Biochemist: The target is the polar-differentiation response regulator DivK: MSKKVLVVEDDPRSLKLVRDLVEALGYQALEAMNGLDGVIMAEEQHPDLIFMDIQMPVMDGLEAIKRIRALPSNNSIPIIVLTAYSLPTEESEIRASGCNDLMTKPIDTRRLVALLHEYLGAA

The starting antibody Fv, numbered sequentially along its heavy (HC) and light (LC) chains, is: VH: QVQLVQSGAEVKKPGSSVKVSCKASGGSFSRRGIGWVRQAPGQGLEWMGVIYLRVDYIDYPQRFQGRVTITADESTATAYMELRSLRSDDTAVYYCARPSEENYRYGVFGYWGQGTLVTVSS VL: DIQMTQSPSSLSASVGDRVTITCRASDMIFNSLNWYQHKPGEAPKLLIYSDDKLETGVPSRFSGSGSGTDFTLTINNLQPEDFATYYCQQRFSATPSFGGGTKVEIK

Predicted structure:
Amino acid sequence: MSKKVLVVEDDPRSLKLVRDLVEALGYQALEAMNGLDGVIMAEEQHPDLIFMDIQMPVMDGLEAIKRIRALPSNNSIPIIVLTAYSLPTEESEIRASGCNDLMTKPIDTRRLVALLHEYLGAA
Amino acid sequence: QVQLVQSGAEVKKPGSSVKVSCKASGGSFSRRGIGWVRQAPGQGLEWMGVIYLRVDYIDYPQRFQGRVTITADESTATAYMELRSLRSDDTAVYYCARPSEENYRYGVFGYWGQGTLVTVSS
Amino acid sequence: DIQMTQSPSSLSASVGDRVTITCRASDMIFNSLNWYQHKPGEAPKLLIYSDDKLETGVPSRFSGSGSGTDFTLTINNLQPEDFATYYCQQRFSATPSFGGGTKVEIK
């Protein structure tokens, strides 16, 4: 039974990049293009890890993390934030949100693979 | 099969309020959002808002300026839309809607109620 | 907010015709364009979601295409039951919005 990775990203090109890497590593990829769909899918599909962008339409990633952590179940899923932000105060806010780790954009594919192995083990 | 059954037609005076009910049967009520859409005579469809109980999400468009309240009662599988301070241009058919079973994304409405005519006249 | 502009506002066609309806968004949207059919006295019916995905139970003569800002609903082999008003709707923004509708009349 392959592990499921939810990718929450509103940019189609970034979404495709992360999805393709997740699938190439042998995981099942799930996709959402806004924070609200991400929260819905976390509850509905029970992913084993979530990549979460911050700036998205409908619901941003910080709000999505808060809502996922408040779910009656599936509230402890590892969440890795994808962020364009690099200022220390912004990073501190993200780390306080209830995420497990973060990665800055542009996406470093070697770092993304390492995070998947760290949290889910080798495929 | 999911069915959404709405309350009956209403005639209201300007300045009053209306509360339309939408009772769901079949499928899971709490896992899906309930949205509201209206259609005034000779006009297109207009979004009014949504409640997503399971994820604690409620949203309304700015044009209703605090006049609309959407609620839901999970124990009776019923959603409600209340529109206050009614005006004559609020005369419309009001629909509730929710996602289908295979398509649970926000804002994709696979099941619709039969509609409730609300007439606002002096 | 994202405005949806439909054209034409109405059209007349014969049974068997191929009909196309267009929808233009005021901003780029991604994987978030739906099409509904609405007949007088009935509730709207979802036809197409996510730009080009056919809803279960909808005849294959309906199809969606396009991306970005320009989208098309196509009805092949028009049938008498296809007389209706068709609406596009975006779900990309927090406030979903509908196009103005296209009324399809059977000659």
């Amino acid at each position: 039974m392959s592990k499921k990775v939810l990718v929450v990203e509103d940019d189609p090109r970034s979404l495709k990049l992360v999805r393709d890497l997740v699938e190439a590593l042998g995981y099942q990829a799930l996709e959402a293009m806004n924070g609200l769909d991400g929260v819905i899918m976390a509850e509905e599909q029970h992913p084993d890890l979530i990549f979460m962008d911050i700036q998205m339409p409908v619901m941003d990633g910080l709000e999505a993390i808060k809502r996922i952590r408040a779910l009656p179940s599936n509230n402890s899923i590892p969440i890795i934030v994808l962020t364009a932000y690099s200022l220390p105060t912004e990073e501190s806010e993200i780390r306080a949100s209830g995420c497990n780790d973060l990665m800055t954009k542009p996406i470093d594919t070697r770092r993304l693979v390492a995070l998947l192995h760290e949290y889910l083990g080798a495929a | 099969q999911v069915q959404l059954v709405q309350s009956g037609a209403e005639v209201k005076k300007p300045g009053s309020s209306v509360k339309v009910s939408c009772k769901a049967s079949g499928g899971s009520f709490s896992r899906r959002g309930i949205g509201w859409v209206r259609q005034a005579p000779g006009q297109g469809l207009e979004w009014m808002g949504v409640i997503y109980l399971r994820v604690d999400y409620i949203d309304y468009p700015q044009r209703f300026q605090g006049r609309v309240t959407i609620t839901a009662d999970e124990s009776t599988a019923t959603a409600y839309m209340e529109l206050r301070s009614l005006r004559s241009d609020d005369t419309a058919v009001y629909y509730c809607a929710r996602p289908s079973e295979e398509n649970y994304r926000y804002g994709v409405f696979g099941y619709w109620g039969q509609g409730t005519l609300v007439t606002v006249s002096s | 907010d994202i405005q949806m502009t439909q054209s034409p506002s109405s059209l007349s066609a014969s049974v068997g015709d191929r009909v196309t309806i267009t929808c233009r968004a005021s901003d780029m949207i991604f994987n978030s364009l739906n099409w509904y059919q609405h007949k007088p006295g009935e509730a709207p019916k979802l036809l197409i979601y996510s730009d080009d995905k056919l809803e279960t139970g909808v005849p294959s003569r309906f199809s969606g295409s396009g991306s970005g800002t320009d989208f098309t609903l196509t009805i092949n082999n028009l049938q008498p039951e296809d007389f209706a008003t068709y609406y596009c709707q975006q779900r990309f923004s927090a406030t979903p919005s509908f196009g103005g509708g296209t009324k399809v009349e059977i000659k």

Structural biologist: All structures and outcomes here are predicted rather than measured, and real binding may differ.

Biochemist: The first round is LC Phe92Met/Ala94Tyr, where the original residues rest on target Pro57 and Val58, respectively. Does this variant outperform the starting design?

Structural biologist: No, it is predicted to underperform badly, with no reliable binding arrangement. Losing a flat ring or crowding Val58 could each be responsible.

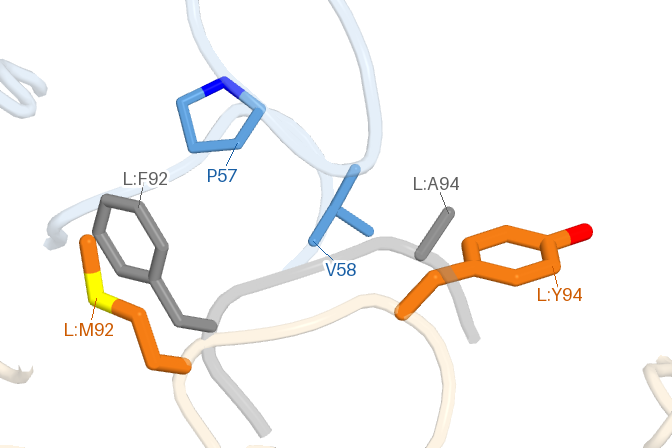
LC Phe92Met/Ala94Tyr near target Pro57 and Val58, with old side chains gray, new ones orange and target residues blue. Each close-up shows one of several predicted models, with close polar atoms joined by dashes; a bond that most other predictions lack is treated as absent in the text.

Biochemist: LC Phe30 lies against target Pro12 and Met33. Is the interaction likely to be reinforced by LC Phe30Leu?

Structural biologist: No, it is likely severely undermined. The complex becomes uncertain even though leucine is hydrophobic, suggesting that this patch needs a broad aromatic face.

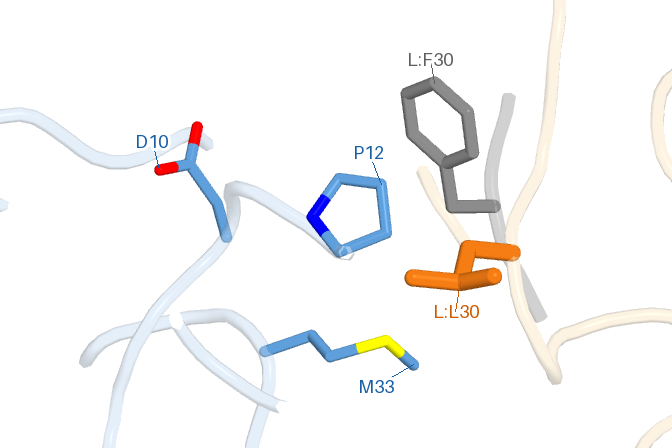
LC Phe30Leu near target Asp10, Pro12 and Met33.

Biochemist: HC Tyr104 contacts target Ile40 and Glu44 and hydrogen-bonds to Gln45. Should HC Tyr104Ala with LC Phe30Ile, at the Pro12 patch again, be considered a gain-of-binding variant?

Structural biologist: No, it is predicted to lose much of its binding, and has no dependable placement. Removing the LC ring might explain that alone, so the alanine cannot be judged.

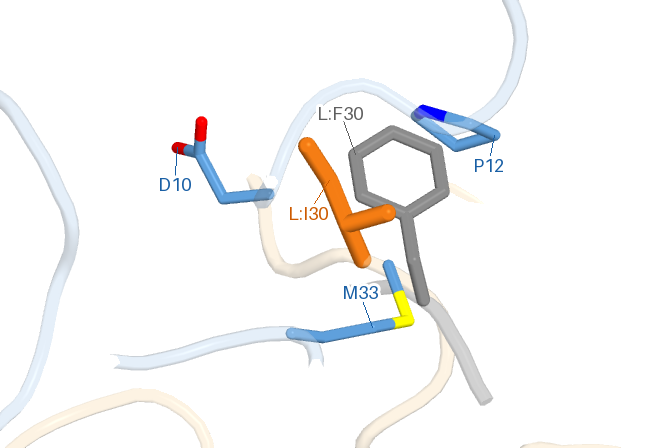
LC Phe30Ile near target Asp10, Pro12 and Met33.

Biochemist: LC Arg91 forms a salt bridge with target Asp37, and LC Phe92 covers Pro57. True or false: with LC Arg91Tyr/Phe92His, the antibody binds less well.

Structural biologist: False; it is predicted to bind about as well. The histidine ring still covers Pro57, while the tyrosine only grazes Val58. The Asp37 bridge goes, as does one from HC Arg31 to target Glu44, so neither seems essential. The starting design remains the current lead.

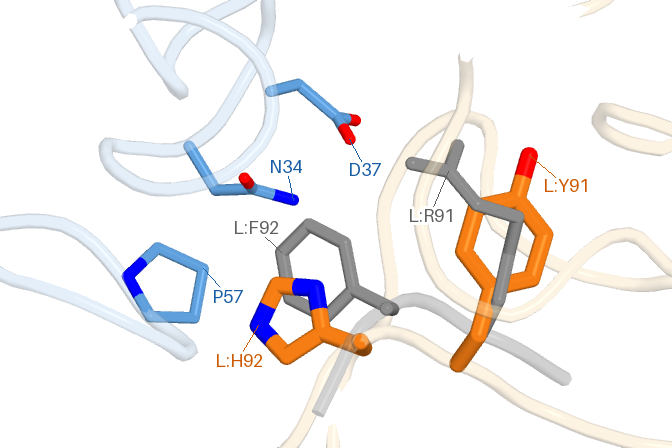
LC Arg91Tyr/Phe92His near target Asn34, Asp37 and Pro57.

Biochemist: At that same Pro57 contact, could LC Phe92Trp alone give a tighter hold?

Structural biologist: Yes, a tighter hold is predicted. Tryptophan keeps Pro57 and reaches target Asp10, while HC Arg105 settles against Asp37. The larger ring probably covers more surface. This becomes the current lead.

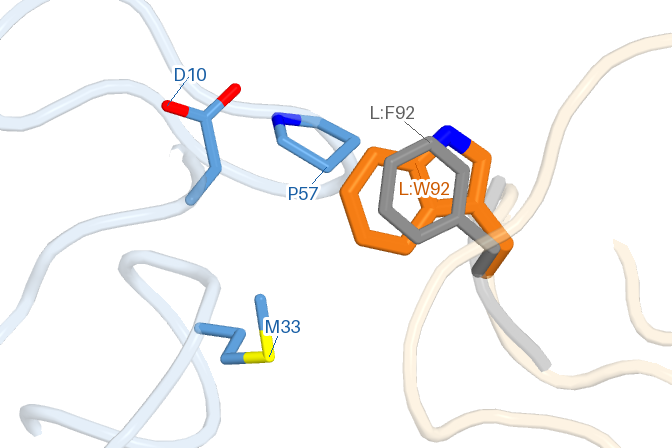
LC Phe92Trp near target Asp10, Met33 and Pro57.

Biochemist: HC Tyr57 touches target Leu36 and Met59. HC Tyr106 touches Leu36 and Val58, with a backbone hydrogen bond to Asp37. What happens with HC Tyr57Gly/Tyr106Phe?

Structural biologist: Binding probably deteriorates sharply, and no trustworthy complex emerges. Glycine removes a whole side chain from a hydrophobic patch, whereas phenylalanine removes only a hydroxyl, so I suspect the glycine.

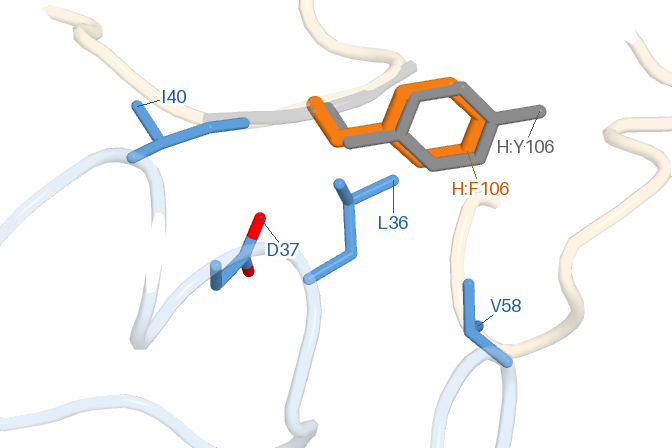
HC Tyr106Phe, laid onto the earlier design's pose, near target Leu36, Asp37, Ile40 and Val58.

Biochemist: In the current lead, HC Arg54 brushes target Glu43 and Leu71, while HC Tyr104 spans Ile40, Met41, Glu44 and Gln45. Does HC Arg54Asn/Tyr104Lys outperform it?

Structural biologist: No, it is predicted to underperform. Asparagine hydrogen-bonds to Glu43 and lysine pairs with Glu44, but HC Arg32 loses its own Glu44 bridge. The lysine may merely displace an existing partner while covering less of the helix.

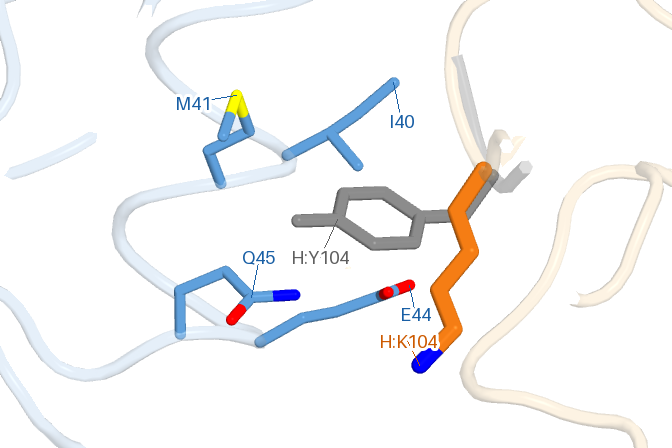
HC Tyr104Lys near target Ile40, Met41, Glu44 and Gln45.

Biochemist: HC Arg32 bridges to target Glu44, and LC Ser93 hardly reaches Val58. Is the interaction likely to be reinforced by HC Arg32His with LC Ser93Trp?

Structural biologist: No, it is likely undermined. Histidine makes no lasting contact, and although tryptophan reaches Pro57, LC Ala94 comes off Val58. Either loss could matter.

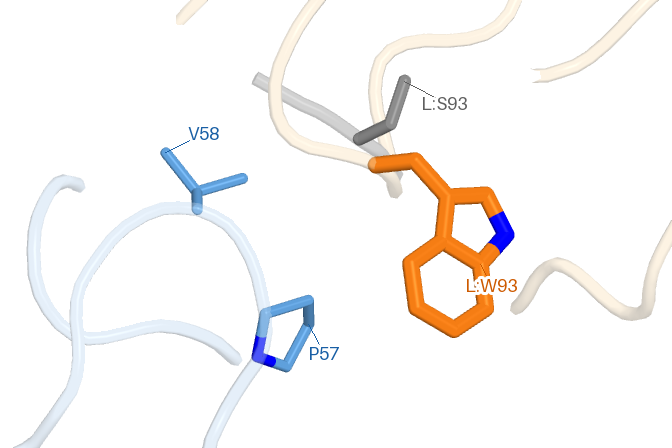
LC Ser93Trp near target Pro57 and Val58.

Biochemist: HC Tyr52 rests on target Ile40, and LC Ser32 has no stable contact. Should HC Tyr52Ile with LC Ser32Gln count as a gain-of-binding variant?

Structural biologist: Yes, it is predicted to gain binding, and both replacements enter the current lead. Isoleucine meets Leu36 and glutamine skims Met33, though HC Arg105 leaves Asp37 and LC Asn31 leaves Met33. Isoleucine may fit the hydrophobic surface better, but the contacts do not clearly explain the gain.

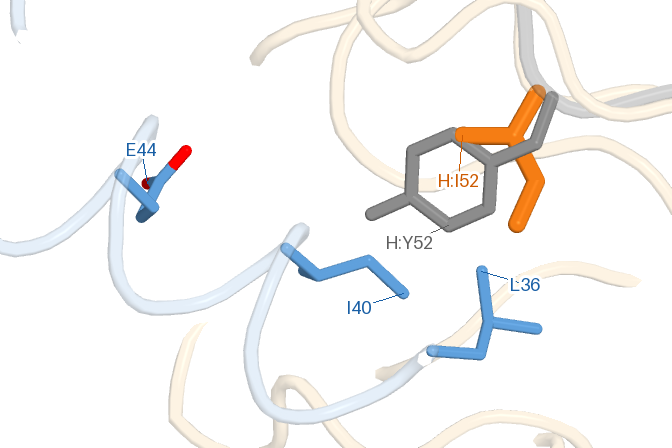
HC Tyr52Ile near target Leu36, Ile40 and Glu44.

Biochemist: HC Arg54 now forms a salt bridge with target Glu43, and LC Phe30 sits on Pro12. True or false: HC Arg54Glu with LC Phe30Ala binds less well than the current lead.

Structural biologist: True, far less well in the prediction, with no convincing placement. Glutamate would face a like charge, and alanine removes the ring from Pro12. Either might be enough.

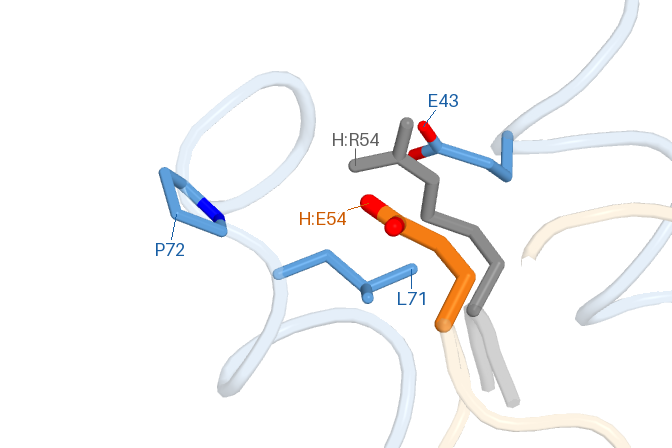
HC Arg54Glu near target Glu43, Leu71 and Pro72.

Biochemist: HC Tyr57 covers target Leu36 and Met59, and LC Ala94 touches Val58. Could HC Tyr57Asn with LC Ala94Arg tighten the hold?

Structural biologist: No, a much looser hold is expected. Asparagine keeps only Leu36. Arginine hydrogen-bonds to the Val58 backbone but sits near target Arg67, where repulsion is plausible. HC Arg105 regains Asp37, but HC Ile52 loses Leu36 and LC Trp92 loses Asp10.

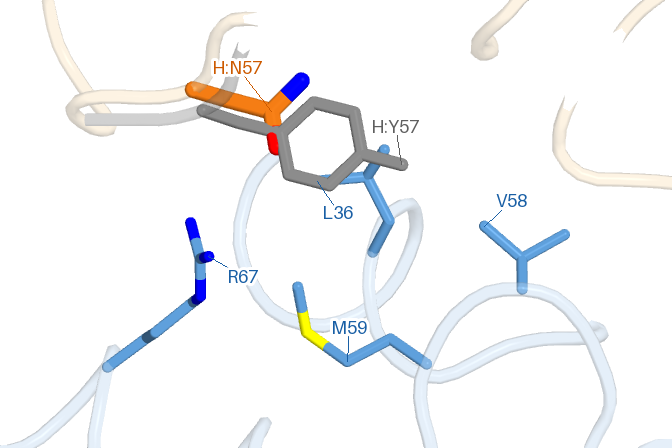
HC Tyr57Asn near target Leu36, Val58, Met59 and Arg67.

Biochemist: HC Tyr104 currently touches target Met41, Glu44 and Gln45, hydrogen-bonding to the last. What happens with HC Tyr104Phe?

Structural biologist: Binding probably stays level. The ring keeps those neighbors and adds Ile40, while HC Arg105 contacts Asp37 and the Glu31 backbone. The hydroxyl's hydrogen bond appears dispensable.

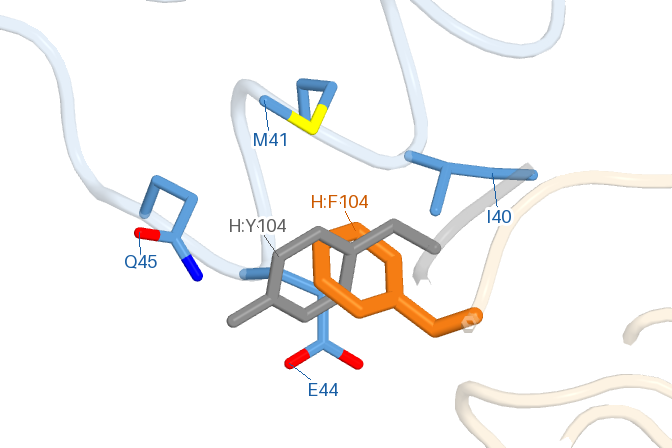
HC Tyr104Phe near target Ile40, Met41, Glu44 and Gln45.

Biochemist: Does HC Tyr104Leu, replacing that same tyrosine, outperform the current lead?

Structural biologist: No, they are predicted to perform alike. Leucine touches just Glu44 and Gln45, so even the ring seems optional. The current lead keeps tyrosine.

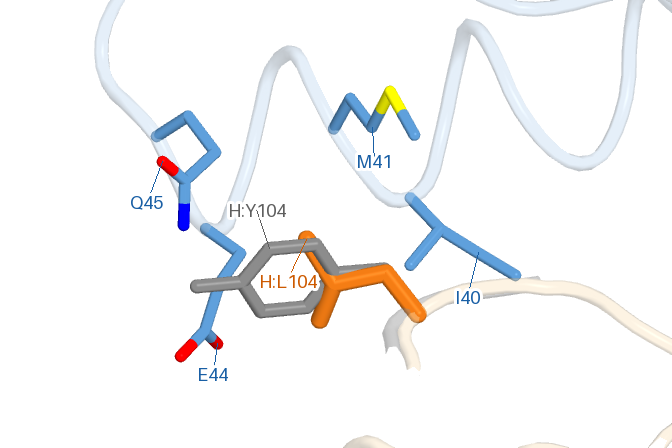
HC Tyr104Leu near target Ile40, Met41, Glu44 and Gln45.

Biochemist: HC Tyr106 lies on target Leu36 and Val58, and LC Phe30 on Pro12. Is the interaction likely to be reinforced by HC Tyr106Phe with LC Phe30Tyr?

Structural biologist: Yes, likely reinforced, making this the current lead. Both rings keep their contacts, the backbone hydrogen bond to Asp37 persists, and HC Arg105 returns to Asp37. Phenylalanine may suit its greasy neighbors, but neither replacement can take sole credit. Its acceptance here does strengthen the case against HC Tyr57Gly.

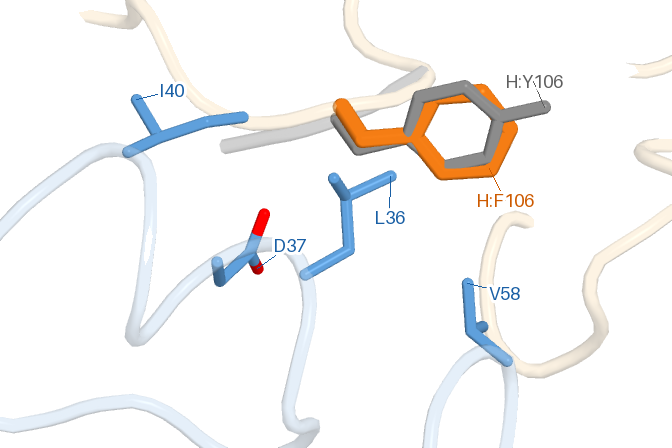
HC Tyr106Phe near target Leu36, Asp37, Ile40 and Val58.

Biochemist: HC Tyr104 contacts target Ile40, Met41, Glu44 and Gln45, while HC Gly110 has no steady partner. Is HC Tyr104Pro/Gly110Ala a gain-of-binding variant?

Structural biologist: No, the predicted effect is neutral, so neither is kept. Proline touches only Ile40, and alanine makes no steady contact. HC Arg105 picks up Met41, perhaps compensating, while HC Phe106 loses Val58.

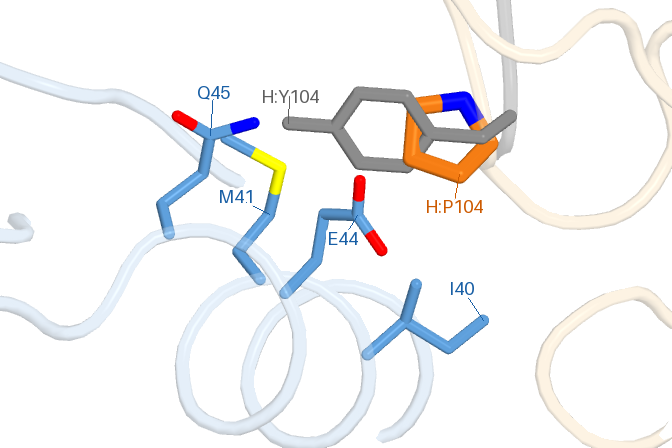
HC Tyr104Pro near target Ile40, Met41, Glu44 and Gln45.

Biochemist: LC Tyr30 sits on target Pro12, and LC Ala94 on Val58. True or false: with LC Tyr30Phe/Ala94Thr, the antibody no longer binds as well.

Structural biologist: True, it is predicted to bind far less well. Phenylalanine adds Met33 and threonine adds Leu36, among other gains, but HC Tyr104 loses Ile40 and HC Phe106 loses Val58. Earlier leads carried LC Phe30, so the bulkier threonine may be disturbing the fit, though the lost hydroxyl could also matter.

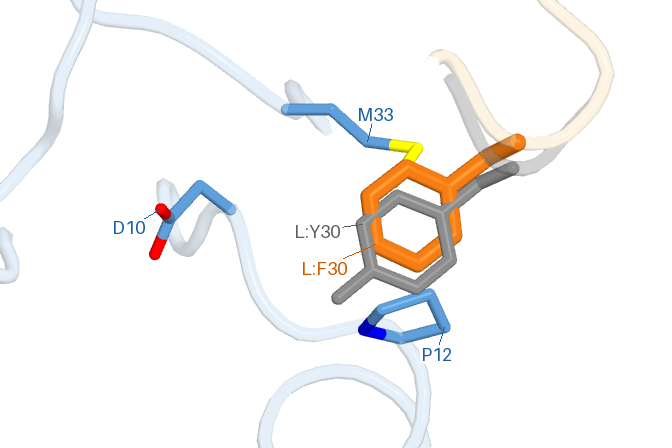
LC Tyr30Phe near target Asp10, Pro12 and Met33.

Biochemist: Which design is best overall?

Structural biologist: The one carrying HC Tyr52Ile/Tyr106Phe and LC Phe30Tyr/Ser32Gln/Phe92Trp. It is predicted to bind far better than the start, with a confidently modelled interface: VH: QVQLVQSGAEVKKPGSSVKVSCKASGGSFSRRGIGWVRQAPGQGLEWMGVIILRVDYIDYPQRFQGRVTITADESTATAYMELRSLRSDDTAVYYCARPSEENYRFGVFGYWGQGTLVTVSS VL: DIQMTQSPSSLSASVGDRVTITCRASDMIYNQLNWYQHKPGEAPKLLIYSDDKLETGVPSRFSGSGSGTDFTLTINNLQPEDFATYYCQQRWSATPSFGGGTKVEIK

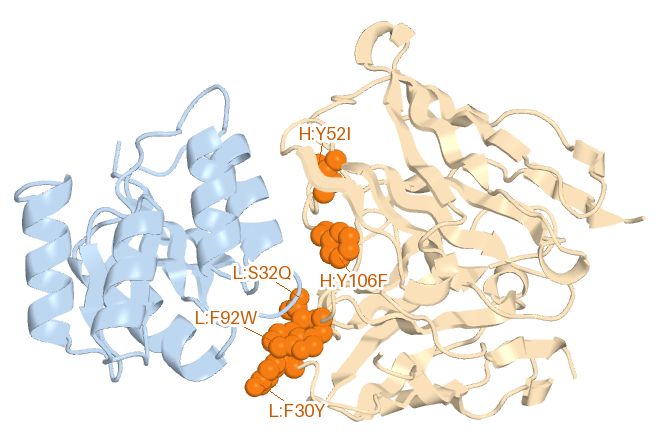
The final complex, with the target pale blue, the antibody pale orange and side chains that differ from the start as orange spheres.

Biochemist: What does this target want from a binder?

Structural biologist: The predictions favor aromatic rings on its prolines: tyrosine or phenylalanine at LC 30 for Pro12, and tryptophan at LC 92 for Pro57 and Asp10. Around Leu36, Val58 and Met59, they favor hydrophobic cover from HC Ile52, Tyr57 and Phe106, alongside a small LC Ala94. HC Arg32 and Arg54 complement the acidic Glu44 and Glu43, while HC Val55 and Asp56 make backbone hydrogen bonds to Arg67. HC 104 accepts several uncharged side chains, and the LC Arg91 salt bridge appears replaceable.

The clearest thing to avoid is losing the ring at LC 30. Shrinking HC Tyr57, enlarging LC Ala94 and replacing HC Arg32 or Arg54 also accompany weaker predicted binding, though each appears only alongside another replacement.